Researcher: A histidine stands one helical turn from a pair of glycines on our target, an actinomycete Activator of Hsp90 ATPase homologue 1/2-like C-terminal domain-containing protein.

The target sequence is MSPGNVDRVDQDAPQFGEDQRASHGSFALDVTFSAPPERVYAAFAEPELRVRWFRLPGESQTAEHELDFRVGGGETARNLFVSGDIQERLEYRSRFVDLVPARRLVYVYEAHVDGVRRWVSLVTIELTAQDGGTRLDWTEQYTYLVLSGDGMQDTAHLRGGTRLILNGLATVVDPERYRA

The starting minibinder, our first template, is SKKELKFFIYFLIKMLSPELKDLSDEEIKKQVKDFMEESGNFNESTYKIAIDLLIKLKKDDSISEELIEFLKE

Co-folded model of the target and the binder:
Amino acid sequence: MSPGNVDRVDQDAPQFGEDQRASHGSFALDVTFSAPPERVYAAFAEPELRVRWFRLPGESQTAEHELDFRVGGGETARNLFVSGDIQERLEYRSRFVDLVPARRLVYVYEAHVDGVRRWVSLVTIELTAQDGGTRLDWTEQYTYLVLSGDGMQDTAHLRGGTRLILNGLATVVDPERYRA
Amino acid sequence: SKKELKFFIYFLIKMLSPELKDLSDEEIKKQVKDFMEESGNFNESTYKIAIDLLIKLKKDDSISEELIEFLKE
Repeated sequence: MSPGNVDRVDQDAPQFGEDQRASHGSFALDVTFSAPPERVYAAFAEPELRVRWFRLPGESQTAEHELDFRVGGGETARNLFVSGDIQERLEYRSRFVDLVPARRLVYVYEAHVDGVRRWVSLVTIELTAQDGGTRLDWTEQYTYLVLSGDGMQDTAHLRGGTRLILNGLATVVDPERYRA
Repeated sequence: SKKELKFFIYFLIKMLSPELKDLSDEEIKKQVKDFMEESGNFNESTYKIAIDLLIKLKKDDSISEELIEFLKE
């Protein structure tokens, strides 16, 4: 999942209409942490940890976050991003499909901008204990319903944004590495 | 293209907005580099433009109008 990856629609955005085919695909990223799998898993499961690295664009005073960390539960985040006269109401909603403590998370999420559902993704995260730390494998299968760009830029930004979010996760679970 | 650059810059500003004030200049450079490399489109010129704008924005919120003008061109 990549909160706040939705770009503002510009003049080249697809026309209104329901006859467009959805744009879909997948990507995979990996990252290694010095922290054990239990600590990495906790960063997803505990609201106080999660909000430190998973934040939608905008100021903290307009941010909203709710987490019901259980199969069948979900996560909701909202924020208002403002830059000059540009304003976007951002919303992320997910539902957990599979949760295996310290080993795996599977969830579906939706990303909305100004009330418009822009894309839906299935995320599979696998944690593997490795040399006293953890390898995290992030696999995401996405379906764009409304593109901001031509599809290729949307996908590139989703991948890139996910890397930035994983960098944020590292600051929570491996803070000594980032302070050295 | 100029349009692609603006799209890219705007996206970076949004993604980094929650933490920008807390990032050092070196951390901003790393985040932009990591984003560009993962996206598959590293470009030295675009990298330098993005870094310059983000560092200015971190230091002075009042340049928002200047940034908006850049994005509108």

Modeller: That is target H157, near G160 and G161. All structures and binding outcomes here are computed, not measured. Swaps are always in the binder, and the partners they touch are in the target.

Researcher: Take I13T, S17N and Q31P. In helix 1, I13 grazes F81 and S17 hydrogen-bonds to G58's backbone. In helix 2, Q31 meets L164 and N167.

Modeller: The variant ranks far worse. N17 keeps the backbone bond, but T13 leaves F81 and P31 loses N167. Proline may also distort helix 2.

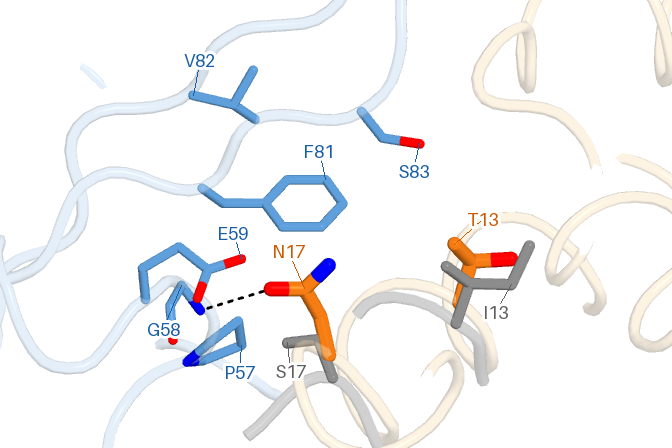
S17N and I13T near target G58 and F81, with old side chains gray, new ones orange and target residues blue. Here and below, any dashes link polar atoms that lie close in one sampled model; only those that persist from model to model count as bonds in the text.

Researcher: What about E4Y, F35R, S39A and K72G? E4 touches Q153, F35 covers H157, both glycines and L164, S39 bonds to A156's backbone, and K72 pairs with D85.

Modeller: Far worse, with no reliable placement. Arginine may be awkward over that largely nonpolar patch, but no swap is isolated.

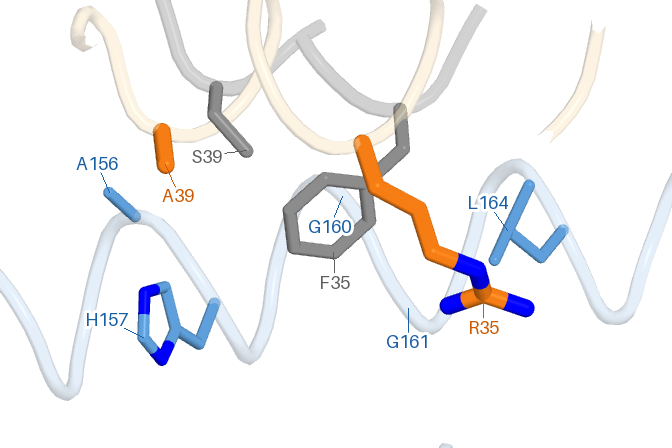
F35R and S39A, overlaid on the template's pose, near target H157 and L164.

Researcher: Next are Y10R, I13L, M15S and S39D. Y10 lies against F81 and I86 and hydrogen-bonds to E88. M15 touches G161 and I165, I13 brushes F81, and S39 meets A156.

Modeller: This ranks worse. D39 bonds to H157, but L13 has no lasting partner, and R10 and S15 only skim the surface. Losing the tyrosine's broad face probably contributes.

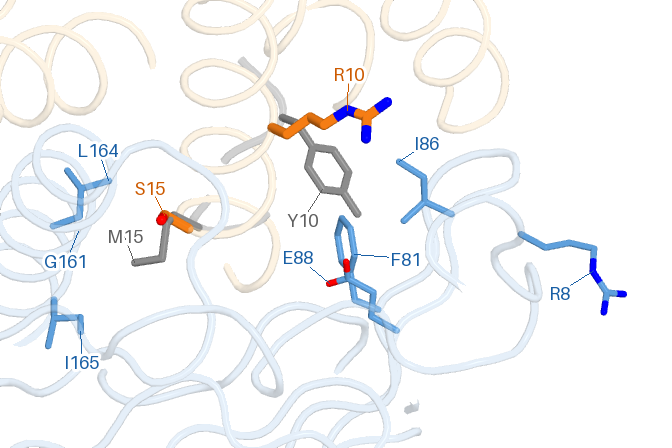
Y10R and M15S near target F81, I86, E88 and I165.

Researcher: And F7Y, S17K, E38K and S64N? F7 touches Q153 and H157, S17 bonds to G58, S64 grazes G84, and E38 forms salt bridges with R159 and R163.

Modeller: It ranks worse. Y7 keeps similar partners, K17 switches to V82's backbone, and N64 bonds to S83. K38 puts positive charge beside both arginines, so repulsion is a likely cost.

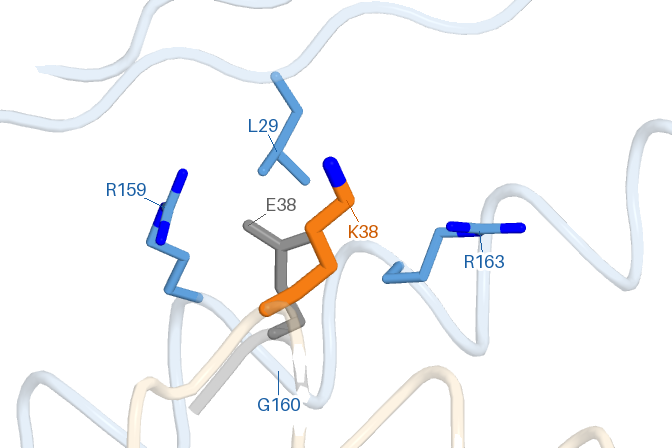
E38K beside target R159 and R163.

Researcher: Consider K3H, K14F, F35S and L71V. K3 pairs with target D10, K14 pairs with E88 beside P57 and F81, F35 covers the glycines, and L71 has no regular partner.

Modeller: The ranking is far worse, and the complex is uncertain. Phenylalanine cannot replace K14's salt bridge, which may matter.

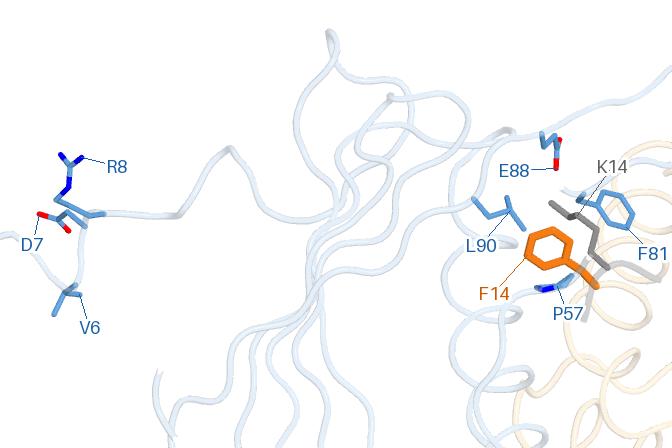
K14F near target P57, F81 and E88.

Researcher: How do E4S, Y10F and F35N fare? The old residues meet Q153, the strand residues around E88, and the glycine patch, respectively.

Modeller: Together they rank worse. S4 bonds to Q153, and N35 to G160's backbone. F10 still touches F81 and I86 but cannot bond to E88, suggesting that the hydroxyl is useful.

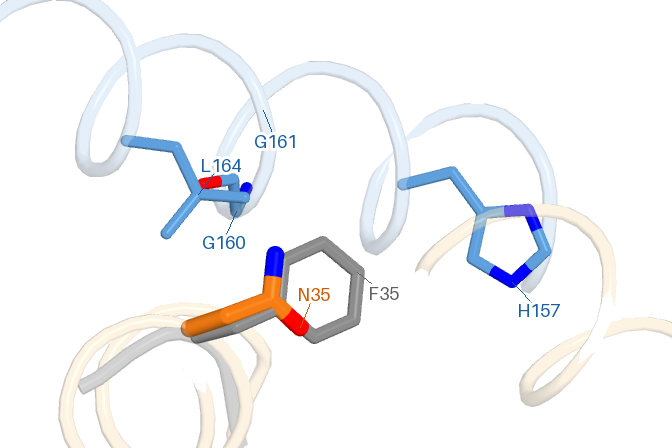
F35N near target H157, G160 and L164.

Researcher: Suppose F35N comes with K3N, S39L and K72H, replacing the residues against the glycines, target D10, A156 and D85.

Modeller: That ranks far worse, without a dependable binding position. Removing both lysines' salt bridges could contribute, though the cause is unresolved.

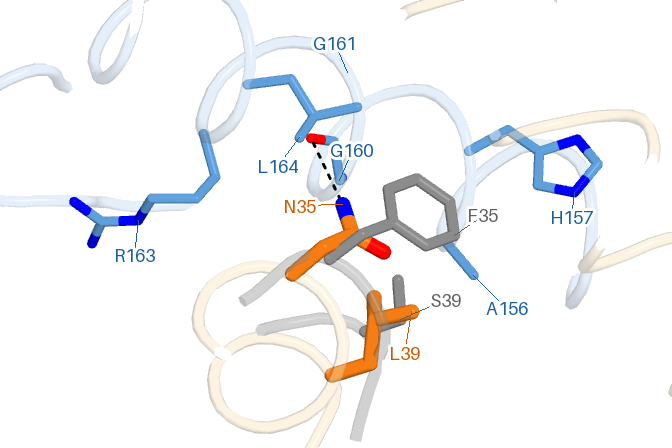
F35N and S39L near target A156, G160 and L164.

Researcher: Now E4F, Q31N, F35S and S39M. E4 touches Q153, Q31 meets L164 and N167, F35 covers the glycines, and S39 bonds to A156.

Modeller: This variant ranks better and becomes the template. F4 has no stable contact, and N31 keeps the glutamine's partners. The binder shifts, with S35 and binder F11 both against G160 and L164, and M39 against A156 and G160. A smaller residue 35 may let its neighbours settle closer, although F35S also appeared in a far worse variant.

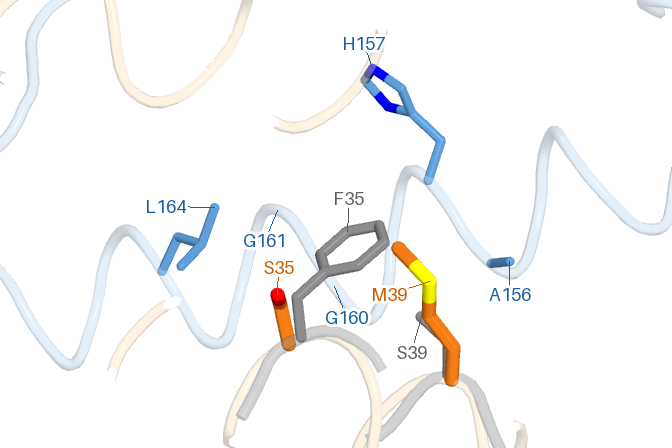
F35S and S39M near target A156, G160 and L164.

Researcher: From there, what of F7S, F8T and E38A? F7 touches Q153, A156 and H157, F8 has no consistent partner, and E38 pairs with both arginines.

Modeller: The ranking is about the same, so the template stays. S7 bonds to Q153 and T8 to H157, while A38 keeps only a backbone bond to R159 and contact with R163. Either the salt bridges are dispensable or the new bonds compensate.

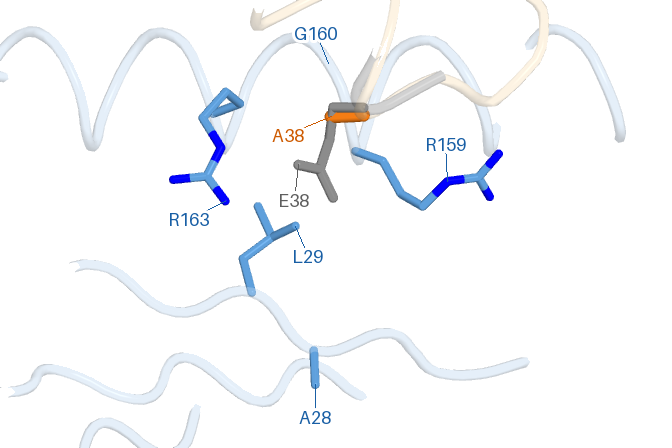
E38A beside target R159 and R163.

Researcher: Then come F7L, F11Y and P18V. F7 lies by H157, F11 spans H157, the glycines and L164, and loop residue P18 rests against R55 and P57.

Modeller: These rank far worse. The binder moves, L7 disengages and V18 loses the proline's partners. Y11 bonds to the backbone of H157 and G161 but leaves L164, so its hydroxyl may be disrupting a close fit.

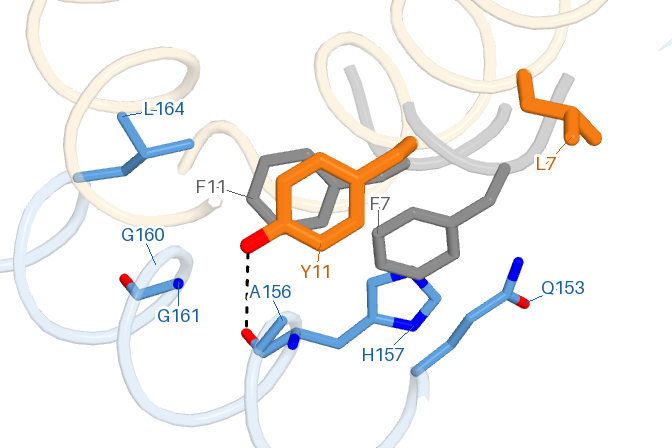
F11Y and F7L near target H157, G161 and L164.

Researcher: What happens with F7S, D61G and I68L? F7 touches Q153, A156 and H157, loop residue D61 has no steady partner, and I68 in helix 4 meets S83, G84 and I86.

Modeller: The result ranks better, and all these swaps carry forward. S7 bonds to target D7, G61 stays unengaged, and L68 retains G84 and I86. Binder F4, I13 and M15 gain Q153, F81 and I165, respectively. Helix 1 may sit more snugly, but no single swap can be credited.

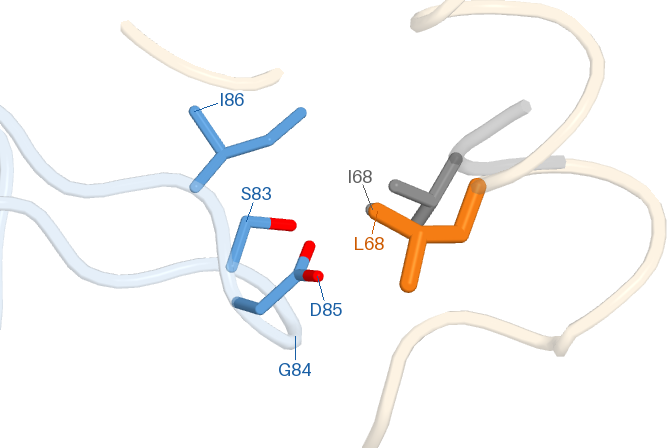
I68L near target S83, G84 and I86.

Researcher: Try Y10I, F11Q, N31L and M39Q. Y10 lies against F81, I86 and E88, F11 covers the glycines, N31 bonds to N167, and M39 touches A156 and G160.

Modeller: It ranks far worse. Q11 and Q39 bond to H157, but Q11 abandons the glycines, I10 disengages and L31 only touches N167. The new polar bonds seem a poor trade for aromatic packing.

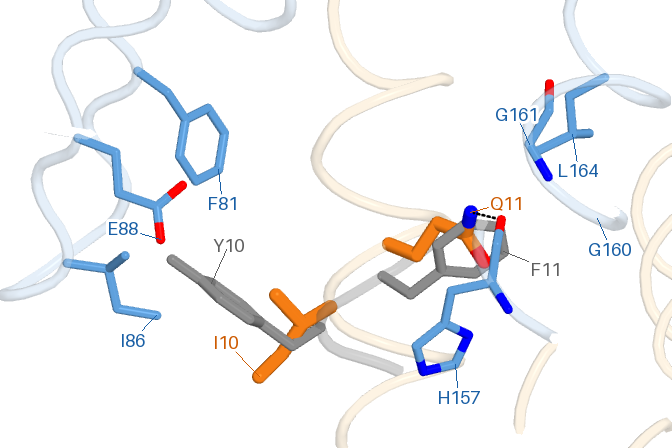
F11Q and Y10I near target F81, E88, H157 and L164.

Researcher: And I13M, S35D, E38R and L68R? I13 touches F81, S35 meets G160 and L164, E38 pairs with R163, and L68 meets G84 and I86.

Modeller: Far worse, with no trustworthy arrangement predicted. R38 would face the target's arginines, while D35 and R68 would bring charge to largely nonpolar spots. Any of these could hurt.

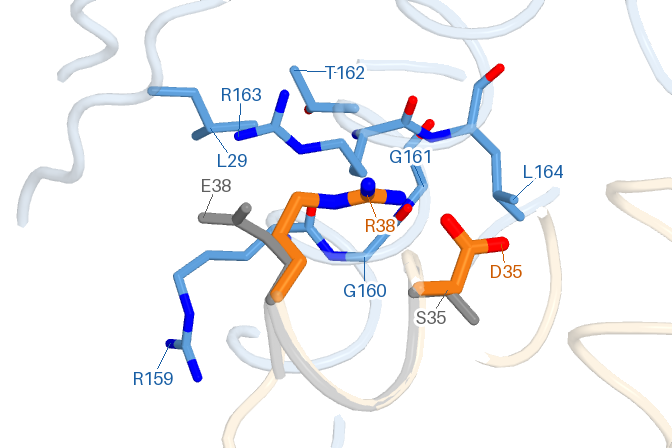
E38R and S35D, overlaid on the template's pose, near target R159, R163 and L164.

Researcher: What about Y10I with I63E and K72S? Y10 spans F81, I86 and E88, I63 brushes S83 and G84, and K72 pairs with D85.

Modeller: That combination ranks worse. I10 retains only I86, and E63 and S72 make no lasting contact. The lost ring and salt bridge are both plausible causes.

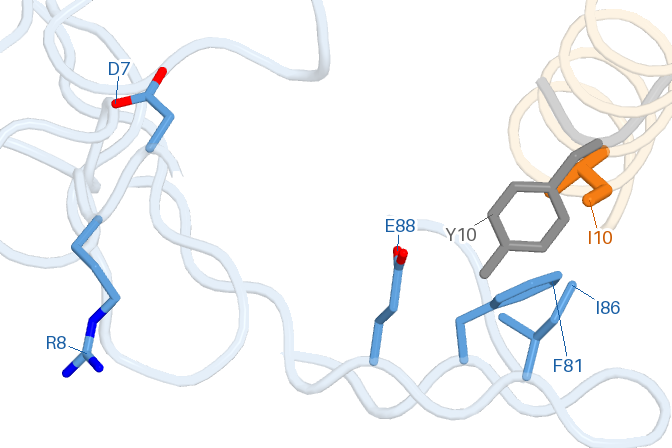
Y10I near target F81, I86 and E88.

Researcher: Take M15A, E27I and D34E. M15 reaches G4, N5, G161, L164 and I165, E27 grazes Y178, and D34 bonds to N167.

Modeller: It ranks about level, leaving the template in place. I27 and E34 keep their partners, while A15 only brushes P57 and L164. The contacts don't explain why losing methionine is tolerated.

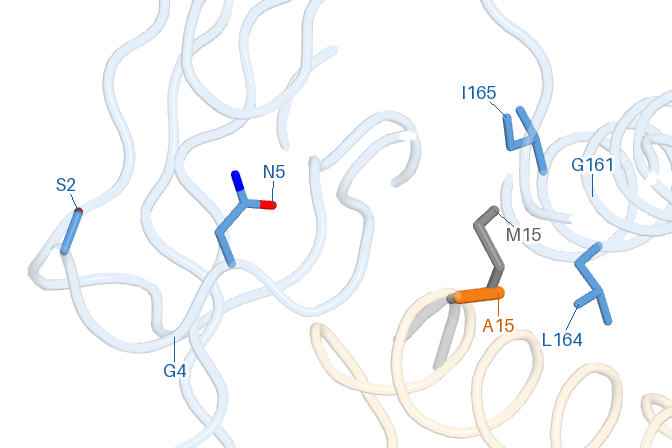
M15A near target G161, L164 and I165.

Researcher: How about F4Q, F11L, E19W and S35I? F4 touches Q153, F11 covers the glycines, E19 pairs with R55, and S35 meets G160 and L164.

Modeller: The variant ranks worse. Q4 disengages, W19 trades the salt bridge for packing against W53 and R55, and I35 keeps the serine's partners. L11 reaches only H157, suggesting that a flat ring covers the glycines better.

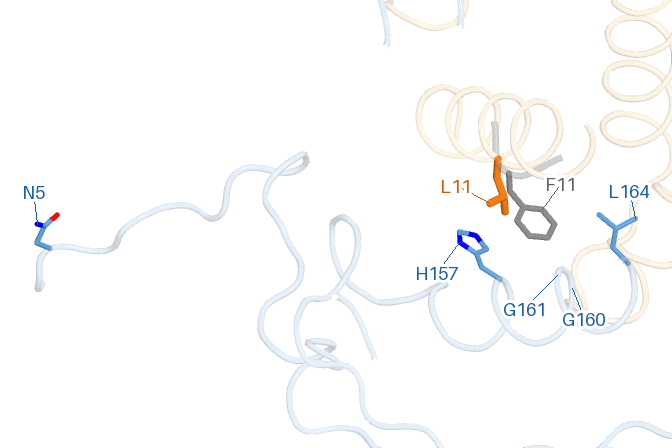
F11L near target H157, G160, G161 and L164.

Researcher: And S35L, E38Y and I63T? S35 sits against G160 and L164, E38 pairs with R163, and I63 skims S83 and G84.

Modeller: They rank far worse. L35 keeps its partners, Y38 hydrogen-bonds to R163, and T63 loses touch. Binder F11 comes off the glycines and L164, perhaps because the added bulk props the helices away.

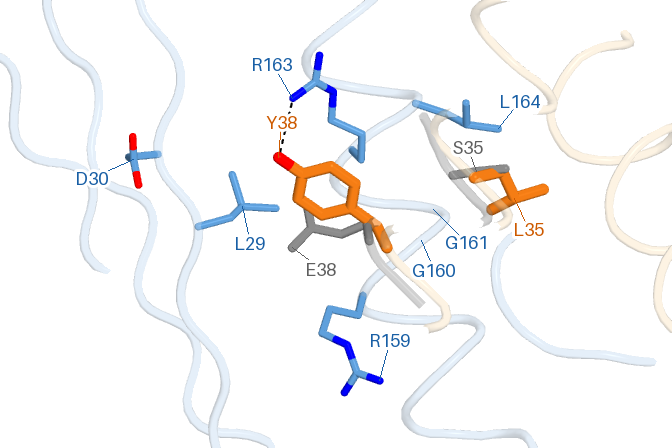
E38Y and S35L near target G160, R163 and L164.

Researcher: Which design is best overall, and what does this target want?

Modeller: The best carries E4F, F7S, Q31N, F35S, S39M, D61G and I68L, and ranks better than the start, with a confidently predicted interface.

Its sequence is SKKFLKSFIYFLIKMLSPELKDLSDEEIKKNVKDSMEEMGNFNESTYKIAIDLLIKLKKDGSISEELLEFLKE

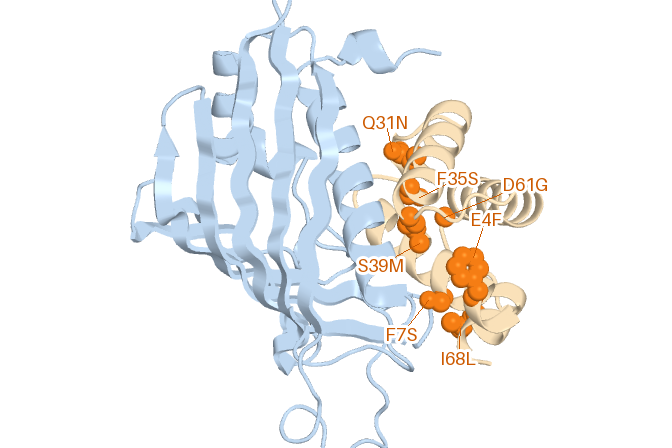
The final complex, with the target pale blue, the binder pale orange and side chains changed from the start as orange spheres.

Modeller: Since swaps come in groups, each preference is an inference. The predictions favor phenylalanine at binder position 11, lying over the target's exposed glycines between H157 and L164, with a small serine at 35 and methionine at 39 alongside. On the target's strands, they favor tyrosine at 10 against F81 and I86, sharing E88 with lysine at 14. Around the edge, they favor polar residues at 31 and 34 for N167, a nonpolar residue at 68 for I86, and binder E19, E38 and K72 opposite R55, R163 and D85.

Positions 7 and 15 appear more forgiving, and alanine can be tolerated at 38. The predictions argue against positive charge or bulk at 38, proline in helix 2, and giving up the aromatic packing at 10 and 11 for extra hydrogen bonds.